The starting design was an 85-residue minibinder that laid its third and fourth helices against ribosome-binding factor A from Blattabacterium cuenoti.

Target sequence: MNVLKKKKLLSILYIEMSQILNEDMRNNYCIQNLKNVIVTLIKIDMSSDINSMKIYIKIYPIFDKKIENFIVLRSNIYRKLLSKNLRYYVKKIPKLYFHVFNN

Starting binder: SEIEEIYRRALKMGPDEAVRFIKSLIKKNADSLDDSTRRALEYLLNLLKEVVREEEEDNSEEARFAFRSIIIDIFSVLKRAIEKQ

Predicted structure:
Amino acid sequence: MNVLKKKKLLSILYIEMSQILNEDMRNNYCIQNLKNVIVTLIKIDMSSDINSMKIYIKIYPIFDKKIENFIVLRSNIYRKLLSKNLRYYVKKIPKLYFHVFNN
Amino acid sequence: SEIEEIYRRALKMGPDEAVRFIKSLIKKNADSLDDSTRRALEYLLNLLKEVVREEEEDNSEEARFAFRSIIIDIFSVLKRAIEKQ
Repeated sequence: MNVLKKKKLLSILYIEMSQILNEDMRNNYCIQNLKNVIVTLIKIDMSSDINSMKIYIKIYPIFDKKIENFIVLRSNIYRKLLSKNLRYYVKKIPKLYFHVFNN
Repeated sequence: SEIEEIYRRALKMGPDEAVRFIKSLIKKNADSLDDSTRRALEYLLNLLKEVVREEEEDNSEEARFAFRSIIIDIFSVLKRAIEKQ
């Protein structure tokens, strides 16, 4: 993939993945657990073969391993949601690896 | 909606202009926001300022992309708070 196409893909991913995480946390974690948690996407490192990407997030107000686990277990749901906007850029949606930045 | 239009405007602004715009928007709505929401918005605004500074100092492409992610979170929080009214 050329540099310009990769930059455009990353631009879309930052927007789309941020929206997915925000809505999923609100609808499927915060309401059910009576918590007010914000998950913010800070960085995406995509592998050179575009088969995987590392997604770096921050968790507000306090890190909780349960939140990280919730997101990790839902990675295939997020890939399915991403496919709607990415199918013209990639043959296969990258596998998602989530990493939490502390503080 | 009006919030979504404001969000799209913020994404087209220069980084410093967007920070000032969001800061004034939070201040304008402060009386209608509960403490938890105000603290979350202050946290996100500080993240946004950090990312803008990083972009200016290092010409960081990563910071430019993260800017958009943080804007999305700010307007999601604002939208939920205003729609509860």

Binder helix 3 covered the target's Asn36 loop and strand residues Ile38, Thr40 and Tyr60. Helix 4 followed the target's helical face from Lys7 to Arg26 and also reached its strand residues 40 to 43. All structures and binding outcomes here were computed, so each is a prediction. Every mutant was built on, and compared with, the best design so far, called the template. Residues are the binder's unless assigned to the target.

When Leu44 to Pro, Glu61 to Tyr, Phe65 to Lys and Arg68 to Lys were introduced, predicted binding was greatly weakened. No reliable pose emerged. The original residues had touched target Ile38, Lys7, Tyr14 and Ser11, respectively. Proline may have distorted helix 3, although its effect was not isolated.

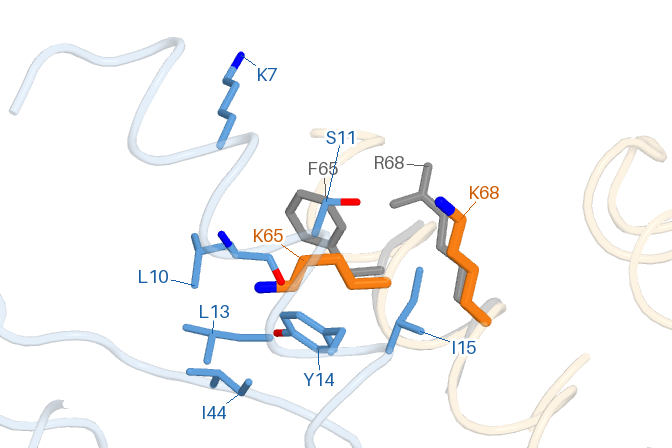
Phe65 to Lys and Arg68 to Lys, overlaid on the earlier pose near target Ser11, Tyr14 and Ile15, with old side chains gray, new ones orange and target residues blue. Each close-up shows one of several predicted models, with close polar atoms joined by dashes; the description keeps to bonds found in a majority of the models.

Ala40 to Gln with Arg68 to Gly was predicted to stabilize binding, and this mutant became the template. Gln40 kept alanine's contact with target Tyr60 while also reaching target Ile38 and hydrogen-bonding to target Asn36. Gly68 gave up arginine's contacts with target Ser11 and Ile15, the latter now met by binder Tyr7. Glutamine's reach and polar tip plausibly helped, but either substitution could have been responsible.

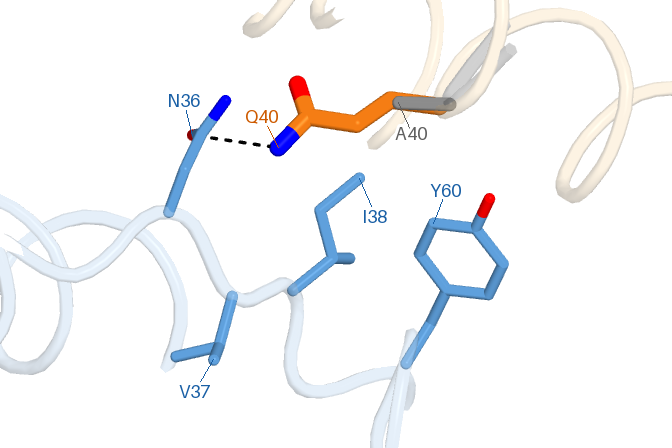
Ala40 to Gln beside target Asn36, Ile38 and Tyr60.

For Arg39 to Tyr with Tyr43 to Leu, the model expected binding to fall sharply. Tyr39 gained a contact with target Asn36, but Leu43 lay against target Ile38 instead of Tyr60, and Gln40 also lost that ring. Leucine may have been a poor replacement for a broad aromatic partner.

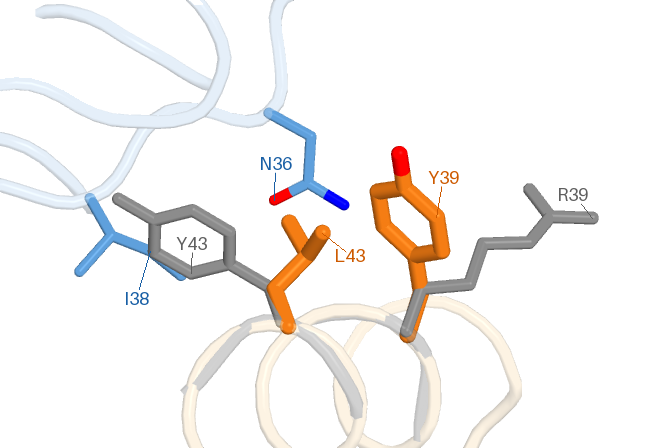
Arg39 to Tyr and Tyr43 to Leu near target Asn36 and Ile38, with the old binder overlaid on the new pose.

The effect of Tyr43 to Ala with Ala66 to Lys was a large drop in predicted affinity. Lys66 reached target Tyr14 and hydrogen-bonded to the backbone of target Ile42. Ala43 still touched target Tyr60, but with far less surface to offer, and Gln40 and Leu44 shifted partners, suggesting that helix 3 had settled differently.

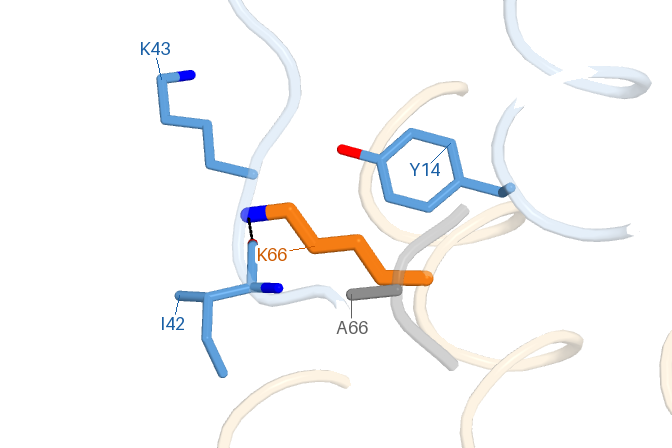
Ala66 to Lys among target Tyr14, Ile42 and Lys43.

With Ser36 to Met and Phe65 to Asn introduced, predicted binding improved, and both were carried forward. Met36 rested against target Asn36 where serine had formed a hydrogen bond. Asn65 retained only Tyr14 of phenylalanine's target partners, while Ser69 gained a hydrogen bond to that tyrosine's backbone. The smaller residue may have let helix 4 sit closer, though the contacts did not clearly explain the gain.

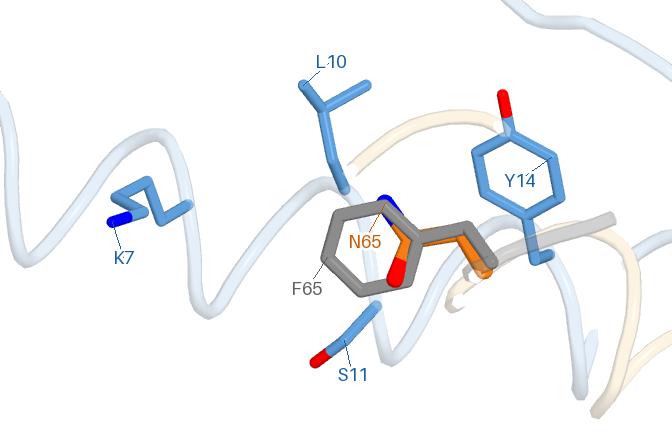
Phe65 to Asn near target Leu10, Ser11 and Tyr14.

The combination of Arg39 to Tyr, Glu61 to Asp, Glu62 to Asn and Ser69 to Ala was computed to destabilize binding. Tyr39 only grazed the target. Asp61 formed a salt bridge with target Lys7, but Asn62 traded one with target Lys43 for a hydrogen bond to target Tyr14. Ala69 lost serine's hydrogen bonds, and Ala66, Ile72 and Asp73 each shed a contact, so the cost may have been spread along helix 4.

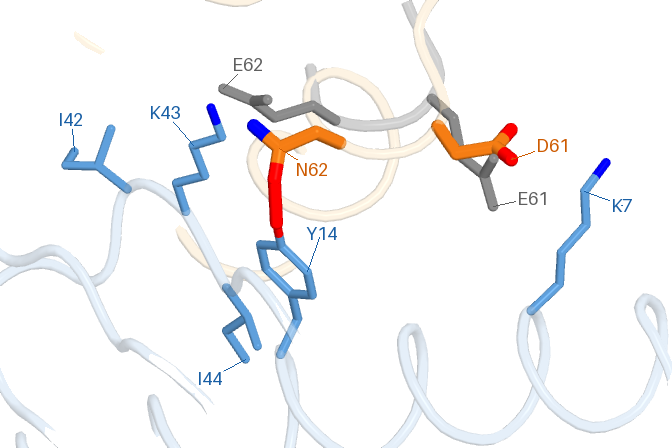
Glu61 to Asp and Glu62 to Asn near target Lys7, Tyr14 and Lys43.

For Gln40 to Met with Tyr43 to Ile, binding was expected to fall steeply. The complex could not be modelled with confidence. Both original residues had leaned on target Tyr60, so replacing them together may have removed an anchor for helix 3.

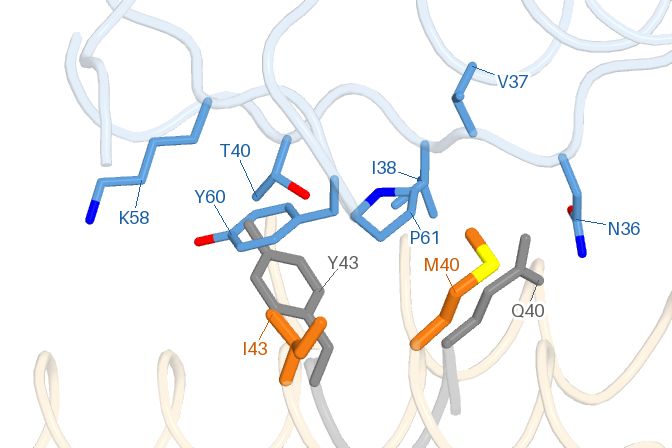
Gln40 to Met and Tyr43 to Ile, with target Asn36, Ile38 and Tyr60.

Together, Ala66 to Gln, Ile72 to Ala, Asp73 to Ala and Ser76 to Val raised predicted affinity, giving a new template. Gln66 hydrogen-bonded to the backbone of target Ile42, and Val76 covered target Gln19, Asn22 and Glu23, where serine had made little contact. Ala72 kept only target Ile15, and Ala73 surrendered aspartate's hydrogen bonds to target Asn22 and Thr40. A closer fit and the removal of a partly buried charge may have outweighed those losses, but no substitution could be credited alone.

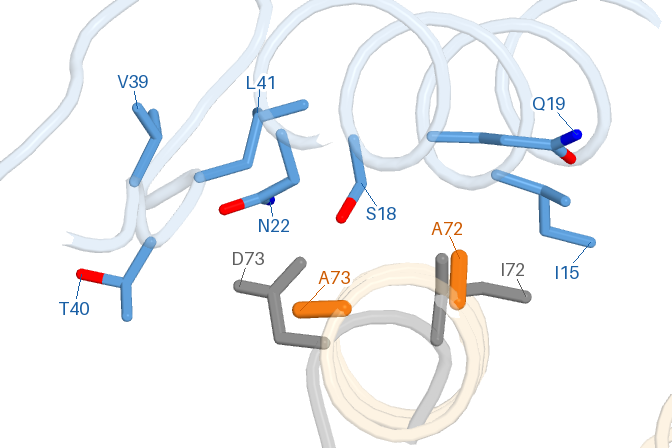
Ile72 to Ala and Asp73 to Ala facing target Ile15, Ser18, Asn22 and Thr40.

When Ala72 to Gly and Arg80 to Phe were introduced, modelled binding weakened. Phe80 spread from target Arg26 onto Glu23 and Asn27, whereas Gly72 lost the contact with target Ile15. Glycine removes a packing methyl group and tends to loosen helices, which may have cost more than the ring supplied.

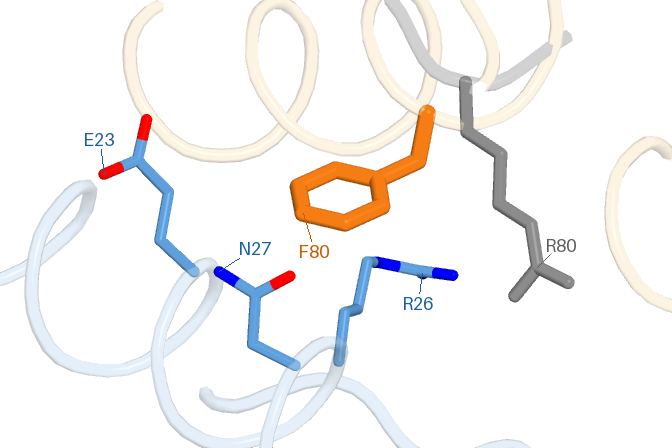
Arg80 to Phe beside target Glu23, Arg26 and Asn27.

Arg80 to Asp with Gln85 to Asn was predicted to be about neutral for binding, and neither was kept. Asp80 replaced a pairing of like charges with a salt bridge to target Arg26, while position 85 stayed clear of the target. Such pairs at an interface's edge often gain little because water competes for both charges.

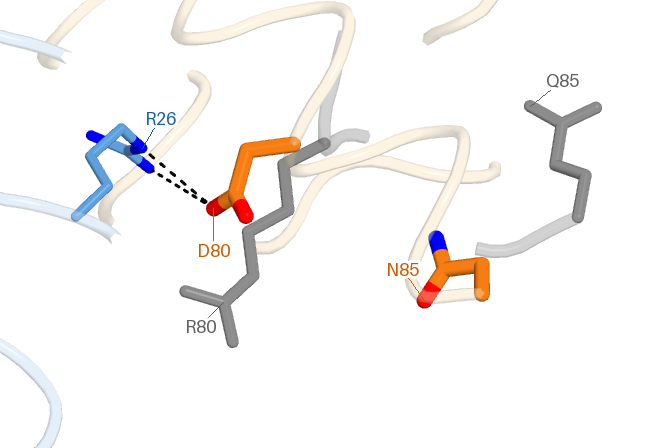
Arg80 to Asp and Gln85 to Asn, with target Arg26.

For Thr37 to Val with Ser69 to Ala, the model expected binding to hold roughly level, and the template stood. Neither residue at position 37 made a lasting contact. Ala69 lost target Leu41 but kept the contact with target Tyr14 and the bond from its own backbone to target Ser18. The serine hydroxyl therefore appeared dispensable in this template.

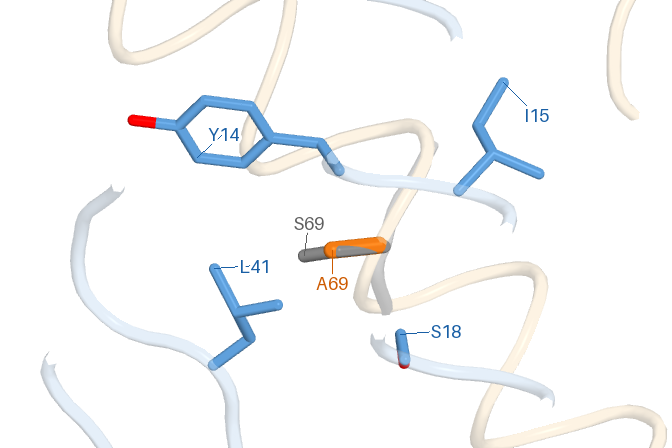
Ser69 to Ala among target Tyr14, Ser18 and Leu41.

Met36 to Thr with Ser69 to Tyr greatly lowered predicted affinity. No credible pose was found. Met36 had rested on target Asn36, and Ser69 had sat among target Tyr14, Ser18 and Leu41, a space probably too tight for an aromatic ring.

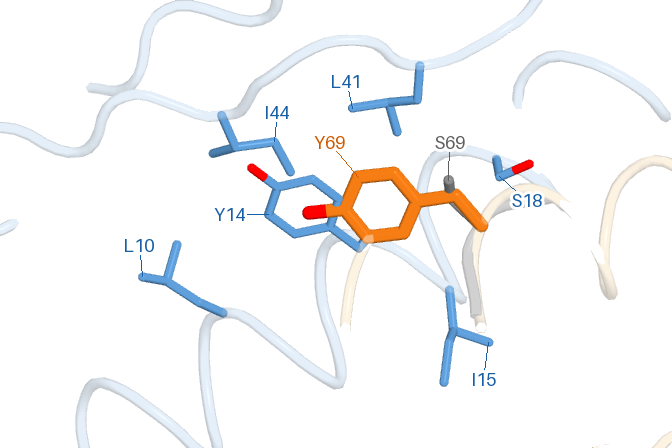
Ser69 to Tyr, overlaid on the earlier pose near target Tyr14, Ser18 and Leu41.

When Leu11 to Gln, Tyr43 to Thr, Glu62 to Asp and Ala73 to His were introduced, computed binding was much weakened. Position 11 remained marginal, Asp62 formed a salt bridge with target Lys43, and His73 hydrogen-bonded to target Asn22, which Val76 no longer touched. Thr43 exchanged target Thr40 and Tyr60 for Ile38. Losing the tyrosine was again a plausible cause, though histidine may also have crowded the interface.

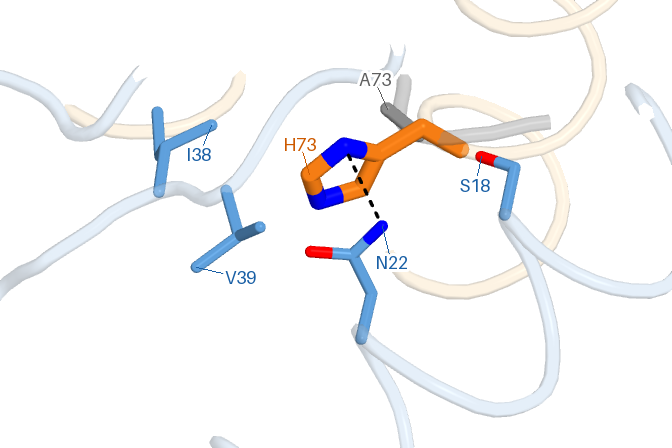
Ala73 to His near target Ser18, Asn22 and Ile38.

Ser69 to Lys with Val76 to Gly was predicted to be strongly destabilizing for binding. The binder adopted a different pose, with Lys69 against target Ile15 and salt-bridged to target Glu16, while Gly76 lost all of valine's contacts. The lysine had probably outgrown the original site, and its salt bridge came with a displaced interface.

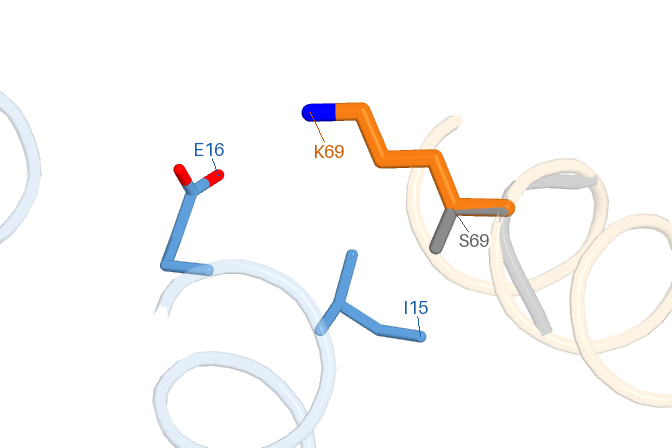
Ser69 to Lys near target Ile15 and Glu16, with the old binder overlaid on the new pose.

For Glu61 to Ile with Gly68 to Ile, binding was expected to fall. Ile61 still touched target Lys7, and Ile68 added packing against target Ser11 and Ile15. These contacts did not explain the decline, although losing an acid near the lysine or adding bulk between the helices could have contributed.

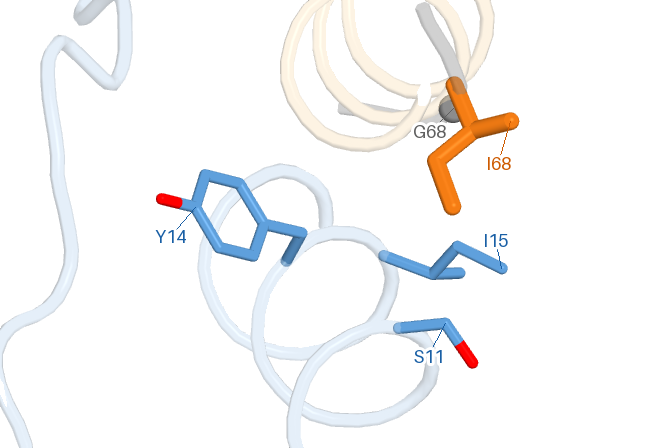
Gly68 to Ile beside target Ser11, Tyr14 and Ile15.

The result of Arg39 to Lys, Gln40 to Leu, Leu44 to Met and Glu62 to Lys was a much lower predicted affinity. Lys39 made no stable contact, and Met44 extended to target Thr40, which Leu47 lost. Leu40 packed broadly but could not form glutamine's hydrogen bonds to target Asn36, and Lys62 put a positive charge in the vicinity of target Lys43. Either of those changes could have offset the added packing.

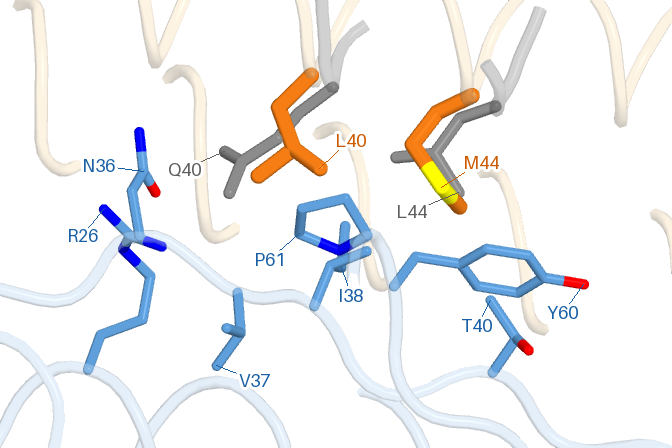
Gln40 to Leu and Leu44 to Met near target Asn36, Ile38, Thr40 and Tyr60.

The best design overall carried Met36, Gln40, Asn65, Gln66, Gly68, Ala72, Ala73 and Val76. It was predicted to bind far better than the starting design, with a confidently modelled interface.

Final binder: SEIEEIYRRALKMGPDEAVRFIKSLIKKNADSLDDMTRRQLEYLLNLLKEVVREEEEDNSEEARNQFGSIIAAIFVVLKRAIEKQ

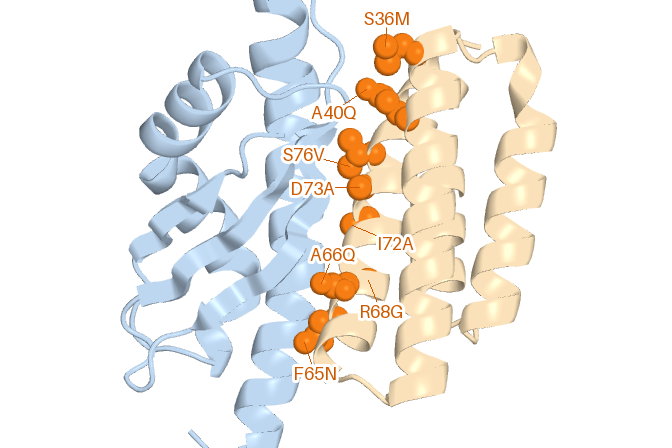
The whole final complex, with the target pale blue, the binder pale orange and side chains that differ from the start as orange spheres.

Because substitutions were made in groups, the preferences of single positions remained inferences. On helix 3, the predictions favored an aromatic Tyr43 against target Tyr60 and Thr40, and every mutant that replaced it fared far worse. They also favored Gln40, able both to pack and to hydrogen-bond to target Asn36, alongside nonpolar Met36, Leu44 and Leu47 over the target's loop and strand.

On helix 4, the predictions favored small residues at 68, 69, 72 and 73, with alanine preferred to glycine at 72. Around these lay Asn65 against target Tyr14, Gln66 bonding to the backbone of target Ile42, and a compact nonpolar Val76 over target Gln19, Asn22 and Glu23. The changes to avoid were bulk at 69, proline within helix 3, and glycine where a side chain had packed at 72 or 76. No mutant that added a peripheral salt bridge improved predicted binding, so this target appeared to reward close fit more than extra charge pairs.